# Designing a nanobody against a BPSL0067 family protein

The target is a BPSL0067 family protein from Oxalobacteraceae, or possibly one domain of it.

Target sequence: MEYRYHGDMNQLQGHDPVGTGECVALVQAYAKAPRTVYWRPGKHVIDTSYIAPGTAIATFSSPAASFQPTHGNHAALFMYAGPKDPISHQAKYIVVMDQWKGRRVRSRRIDYYSPEAAKAKRILDSDNAAAFYVIR

Starting nanobody, numbered sequentially rather than by an antibody scheme: QVQLVESGGGLVQAEGSLRLSCLVSGDDIEKYEMGWYRQAPGKQREFVARILDERYIKYADSVRGRFTISKDNSKKTLYLQMGSLQPEDTAVYYCRLDSRRDYWGQGTQVTVSS

Here is the predicted structure of the unmutated complex.
């Protein structure tokens, strides 16, 4: 089961924070995602040809396959993917609607980084399109 | 150190036009929402327009159709093209960068005379 906000994404932009103001609260309030203990990784976002706007996505710790609400992990509502790389067919970036520690709901672009580049540049999963999966 | 510097404000007659600029130093702007806000004397700061990219632009109802927001990522500059200006548009206009931190410019005064 995937979780999705079915409303107008443009109407979310600039709204006051919901719930605790943390990233998790946004997807729980609007996409009706359950408690994080029940979250499991679904489709890998940058490899998927179509994801409906409003779909709840998150980063997951690879070894545990669970969401850890720690620094570097994130949850958001998917808006759209950027252009696909012509060889890998992976999205070069994604655009999400999220909220951050009591800030207003806002959109941002999250770029793709290879494992080597992410390690070299110390890119957190929350800042790497490659780390996001659809929440199921 | 991230800094936002607005320019292009001034005095203009009603129905006139102005173009505001906001130059950002110390960060890239491509990945983040930027916006314009304004504050008239005795009023709370209010939203004017915001942009992430050309697909996602939002305007306050009071300025829709008269103002155009745009962002030039290579020049690290946010613009606000203001047309059909009215005296109620008189305010200090602030640029905002909504990255991991909330950055604001010092503001530029726009005064619309009748």
């Amino acid at each position: 089961m995937e979780y999705r906000y079915h409303g107008d994404m443009n109407q979310l932009q600039g709204h006051d924070p919901v719930g605790t103001g943390e990233c998790v609260a946004l997807v729980q309030a609007y996409a009706k995602a359950p408690r994080t203990v029940y979250w499991r990784p679904g489709k890998h976002v940058i490899d998927t040809s179509y994801i409906a706007p409003g779909t709840a996505i998150a980063t997951f710790s690879s070894p545990a396959a669970s969401f850890q609400p720690t620094h570097g992990n994130h949850a958001a509502l998917f808006m759209y993917a950027g252009p696909k790389d012509p060889i890998s067919h992976q999205a070069k970036y994604i655009v999400v609607m999220d909220q951050w520690k009591g800030r207003r709901v806002r959109s941002r672009r999250i770029d793709y980084y290879s494992p080597e580049a992410a390690k070299a540049k110390r890119i957190l999963d929350s800042d790497n399109a490659a780390a996001f999966y659809v929440i199921r | 150190q991230v800094q936002l510097v607005e320019s292009g404000g001034g005095l203009v007659q009603a129905e006139g036009s102005l173009r505001l600029s906001c130059l950002v130093s110390g960060d890239d702007i491509e990945k983040y929402e930027m916006g314009w806000y304004r504050q008239a004397p005795g009023k709370q700061r209010e939203f004017v327009a915001r942009i992430l990219d050309e697909r996602y632009i939002k305007y306050a109802d009071s300025v829709r159709g008269r103002f155009t927001i745009s962002k030039d990522n290579s020049k690290k500059t946010l613009y606000l093209q203001m047309g059909s200006l009215q005296p109620e548009d008189t305010a200090v206009y602030y640029c905002r960068l909504d990255s991991r931190r909330d950055y604001w410019g010092q503001g530029t005064q726009v005064t619309v005379s009748s």

Every structure and outcome here is a computed prediction, unconfirmed by experiment.

## CDR2 and the target surface beneath it

The binder's L52 rests against the target's V95, S107 and R108. Does L52E weaken or strengthen the grip? It weakens the predicted grip greatly, and no reliable binding pose emerges. A carboxylate is probably a poor substitute for leucine against valine's nonpolar side chain.

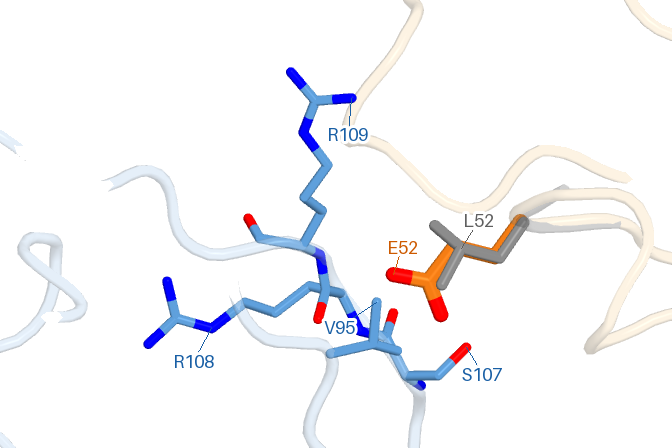
L52E laid onto the parent's pose, with the old side chain gray, the new one orange, and target V95, S107, R108 and R109 blue. In every panel, a dashed line is a polar contact in that particular model; the description keeps to bonds found in a majority of the models.

The binder's K58 only grazes target N10 and Q11. Would one expect K58L to bind less well than the parent sequence? Yes, weaker binding is predicted, and the pose becomes uncertain. Such light contacts do not explain the loss.

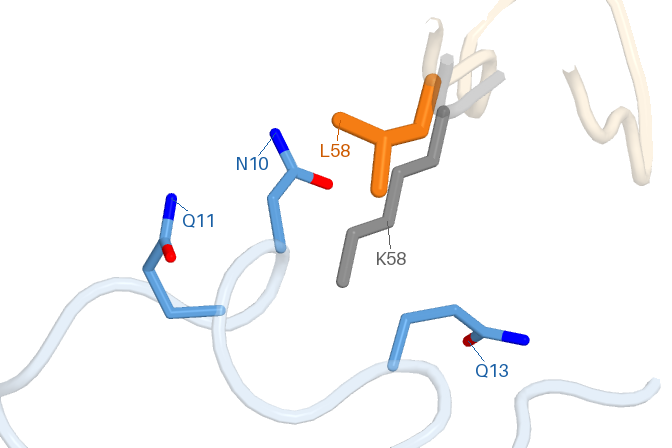
K58L with target N10, Q11 and Q13.

## CDR3, the target's arginines and CDR2 position 51

The binder's R100 makes a backbone hydrogen bond with target R103. Does R100G strengthen binding? No, predicted binding is far weaker, with no dependable placement. Glycine can still form backbone bonds, so the likely cost is its flexibility or the loss of a long, positive side chain.

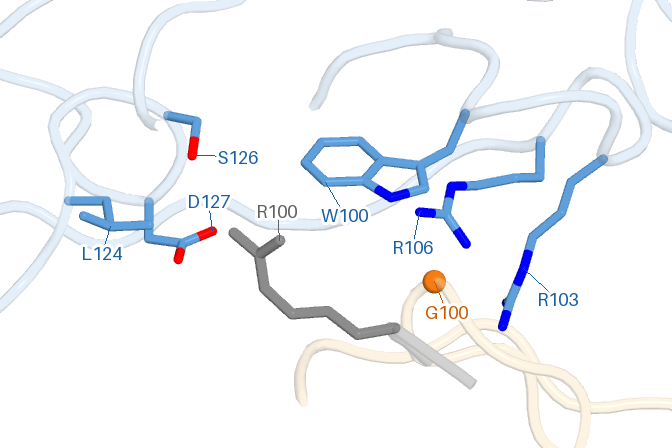
R100G laid onto the parent's pose, with target residues including R103, R106 and D127.

The binder's R96 sits near another positive charge, target R104. Is R96Y worth pursuing? Yes, this candidate is predicted to bind better and becomes the parent sequence. Y96 makes no lasting contact, so relief of repulsion is the likely benefit. Elsewhere, binder K31 and D102 gain salt bridges to target D111 and R103 respectively, while binder R50 leaves target Q13.

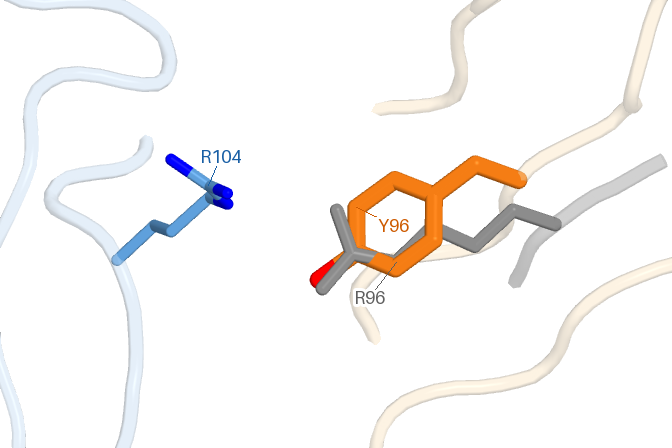
R96Y with target R104.

The binder's D98 forms salt bridges with target R103 and R106, while I51 in CDR2 has no persistent contact. Does I51L/D98K tighten or loosen the grip? It loosens the modelled grip severely, leaving no clear pose. Putting lysine beside two arginines is the obvious suspect, although neither mutation is tested alone.

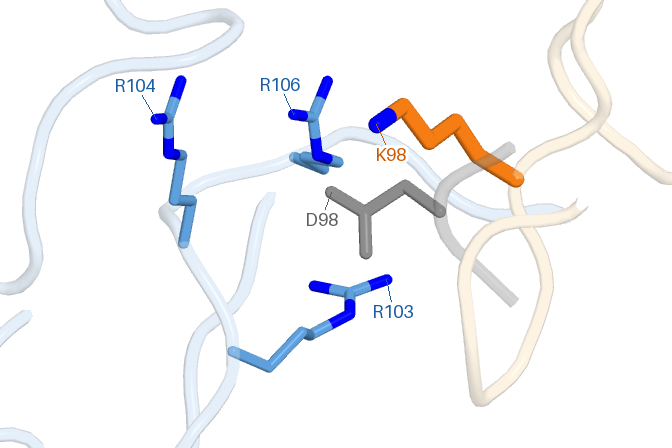
D98K with target R103, R104 and R106.

Since I51 does not steadily touch the target, would one expect I51R to do any harm? Yes, much weaker binding is predicted, and the nanobody cannot be placed reliably. Contacts offer no explanation, but isoleucine may support CDR2 from inside the fold.

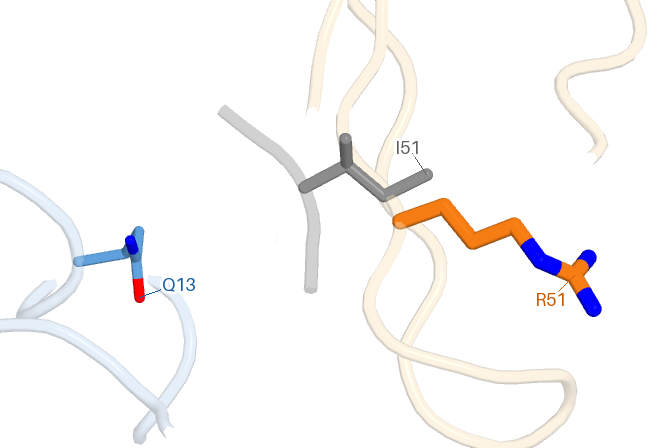
I51R with target Q13.

## CDR2 position 56 and CDR1

The binder's Y56 lies against target N10, M79 and Y80, with a backbone hydrogen bond to Q13. Does Y56F strengthen binding? Yes, predicted binding improves, and the mutation is kept. F56 retains that packing and extends it to target M9, Q13, M97 and S107. Binder R50 now engages target N10 and Q13, and binder D53 settles against target Y80, though binder K58 lets go of Q13. Without its hydroxyl, the ring probably fits this methionine-rich patch better.

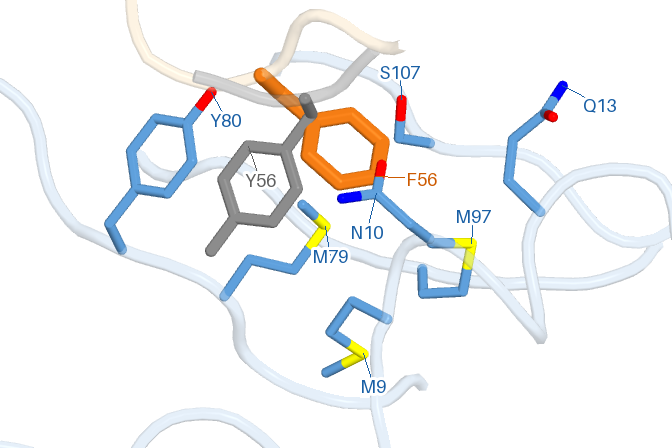
Y56F with target M9, N10, Q13, M79, Y80, M97 and S107.

In CDR1, K31 lies along target R109, their backbones hydrogen-bonded, while E33 touches and hydrogen-bonds to target Q13 and S107. Is K31R/E33L worth pursuing? Yes, it is computed to bind better and becomes the parent sequence. R31 keeps the R109 contacts and meets target D111 through packing and a salt bridge, while L33 touches only Q13. Arginine's reach may help, as may removing a charge from the interface at 33, but the credit cannot be divided.

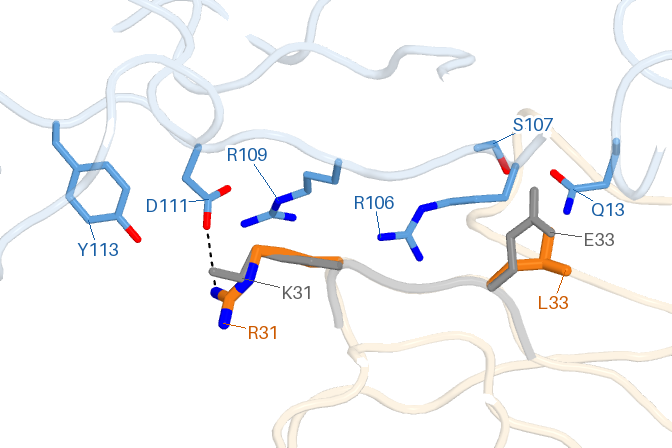
K31R/E33L with target residues including Q13, S107, R109 and D111.

## Polar contacts across the three loops

In CDR2, D53 leans on target Y80 and hydrogen-bonds to it. Does D53K weaken or strengthen the grip? It sharply weakens the predicted grip, and no convincing pose remains. Aspartate probably accepts a bond from the tyrosine hydroxyl, which a charged lysine side chain cannot do.

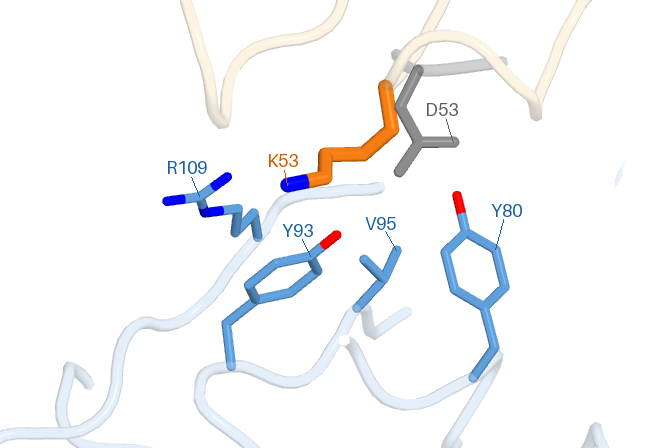
D53K laid onto the parent's pose, with target Y80, Y93, V95 and R109.

In CDR3, S99 makes backbone hydrogen bonds with target R103 and R106. Would one expect S99D to bind less well than the parent sequence? Yes, far weaker binding is predicted. D99 holds no stable contact, binder D98 loses its backbone bond to R106, and binder L52 leaves target R108. Even near arginines, a second acid beside D98 may distort the loop.

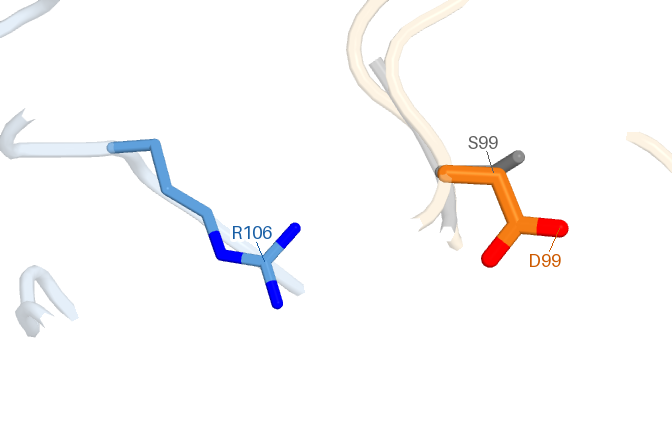
S99D with target R106.

The binder's R31 engages target R109 and D111, and its L33 touches target Q13. Does R31Y/L33M strengthen binding? No, computed binding falls steeply, with no trustworthy pose. Tyrosine cannot form the salt bridge to D111, a plausible cause, though methionine may contribute.

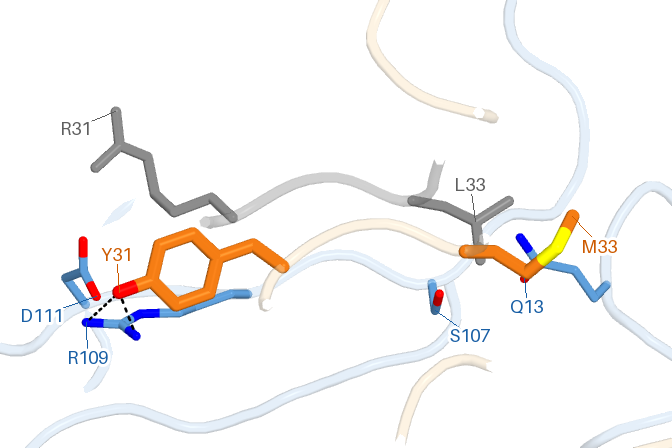
R31Y/L33M with target Q13, S107, R109 and D111.

The binder's F56 nestles among target M9, N10, Q13, M79, Y80 and S107. Is F56Y worth pursuing now that CDR1 has changed? No, it is predicted to bind far worse. Tyrosine hydrogen-bonds to N10 and Q13 but stops packing against them and M9, and binder R50 loses a hydrogen bond to N10. The new bonds apparently do not repay what the hydroxyl displaces.

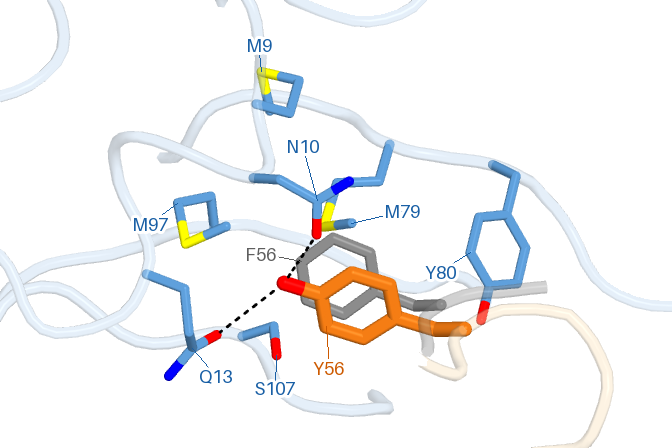
F56Y with target M9, N10, Q13, M79, Y80, M97 and S107.

In CDR1, E30 forms a salt bridge with target R109 but lies near the target's negative D111. In CDR3, S99 has its backbone bonds to target R103 and R106. Does E30Q/S99T weaken or strengthen the grip? Neither: the predicted grip is essentially unchanged, and the parent sequence stays. Q30 still rests on R109, while T99 only brushes R103 and R106. Losing an attraction and a repulsion at 30 may balance out, and the bonds at 99 may be dispensable.

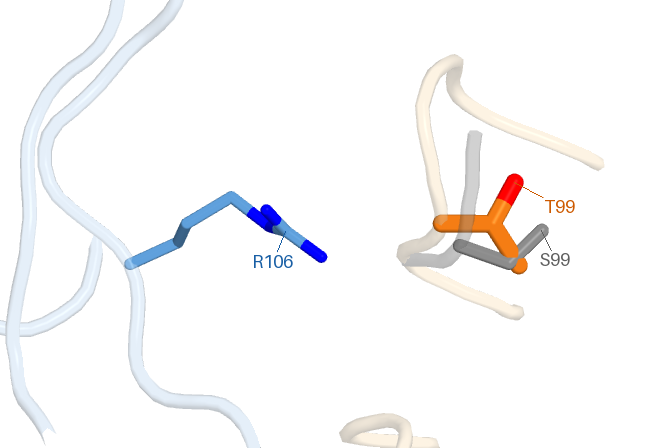
S99T with target R106.

The binder's R100 still has its backbone bond to target R103. Would one expect R100K to bind less well? No, comparable binding is predicted, and the mutation is not adopted. K100 keeps the bond, and lysine presumably supplies the length, charge or backbone restraint that glycine lacks.

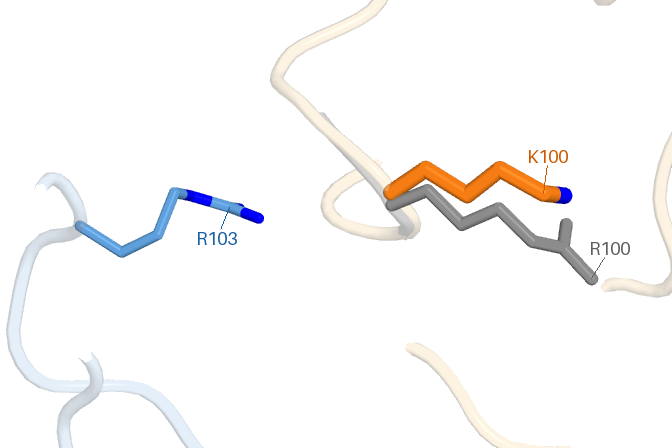
R100K with target R103.

## The surface around target V95, Q13 and R109

The binder's L52 now sits against target V95 and R108. Does L52Y strengthen binding? No, modelled binding is much weaker and the pose is unresolved. The aromatic ring is probably too bulky for the space leucine fills.

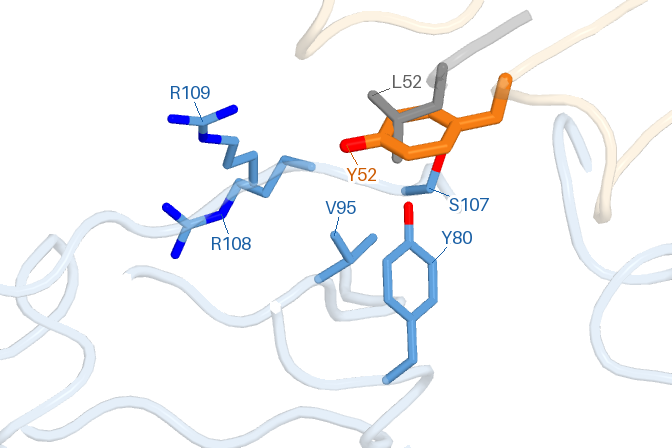
L52Y with target Y80, V95, S107, R108 and R109.

In CDR2, R50 hydrogen-bonds to target N10 and touches Q13, while Y96 in CDR3 just reaches target R104. Is R50V/Y96M worth pursuing? Not for predicted binding, which is about the same, so the parent sequence stands. V50 still touches Q13, and M96 has no regular partner. Binder K58 regains Q13, binder L33 leaves it, binder L52 shifts from target R108 to R109, and binder R31 loses its backbone bond to R109. These gains and losses may offset one another.

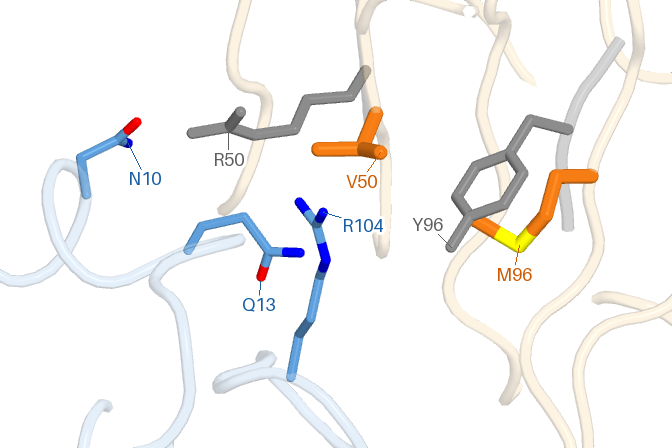
R50V/Y96M with target N10, Q13 and R104.

L52G removes the binder side chain that meets target V95 and R108. Does that tighten or loosen the grip? It loosens the predicted grip drastically, with no reliable pose. Together with glutamate and tyrosine, glycine suggests that this site needs a medium-sized nonpolar side chain.

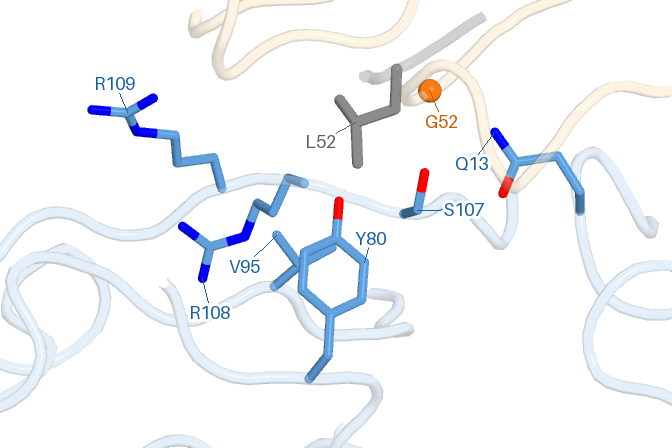
L52G with target residues including V95, S107 and R108.

R31D/L33E puts acids where binder R31 holds target R109 and D111 and binder L33 touches target Q13. Would one expect this candidate to bind less well? Yes, far weaker binding is predicted, and no settled pose appears. D31 would plausibly repel D111, although the return of glutamate at 33 may also matter.

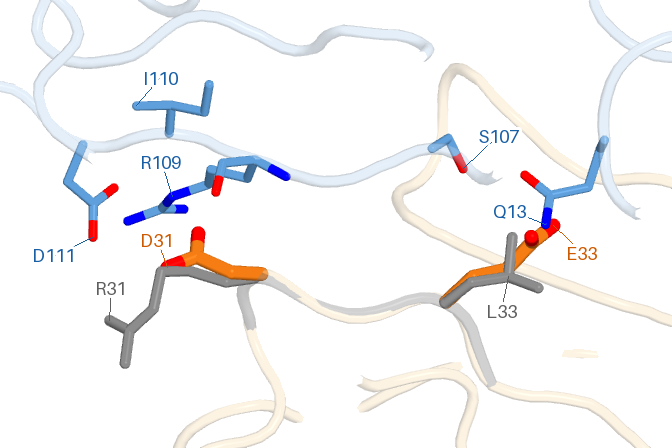
R31D/L33E laid onto the parent's pose, with target Q13, S107, R109, I110 and D111.

## The whole interface

The best candidate carries K31R/E33L/Y56F/R96Y. It is predicted to bind far better than the starting nanobody, and its interface is modelled with confidence.

Final sequence: QVQLVESGGGLVQAEGSLRLSCLVSGDDIERYLMGWYRQAPGKQREFVARILDERFIKYADSVRGRFTISKDNSKKTLYLQMGSLQPEDTAVYYCYLDSRRDYWGQGTQVTVSS

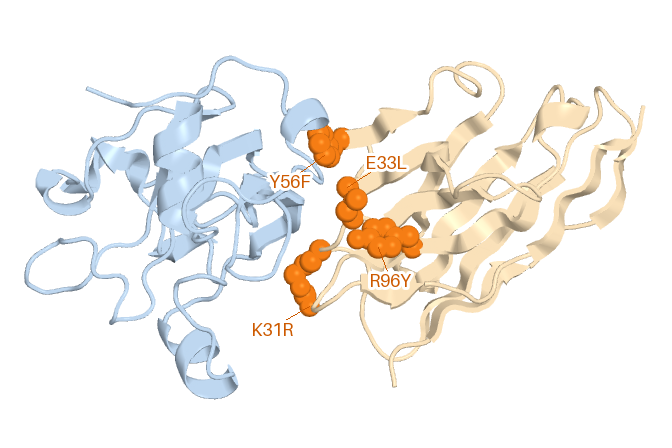
The final complex, with the target pale blue, the binder pale orange and the side chains that differ from the start as orange spheres.

In the binder's CDR2, the predictions favor leucine at 52 against target V95 and R108, aspartate at 53 for target Y80, and phenylalanine at 56 in the patch around target M9, M79 and Y80. They also favor keeping binder I51 and K58, for reasons the contacts leave unclear. In CDR1, they favor R31 with L33, the arginine reaching target R109 and D111.

In CDR3, the favored arrangement has D98 facing target R103 and R106, D102 pairing with R103, an uncharged residue at 96 near target R104, serine or possibly threonine at 99, and arginine or lysine at 100.

On the binder, the predictions argue against an acid, a bulky ring or glycine at 52, a ring hydroxyl at 56, aspartate at 99, glycine at 100, and positive charge at 51 or 53. Paired mutations suggest also avoiding lysine at 98 and the loss of positive charge at 31.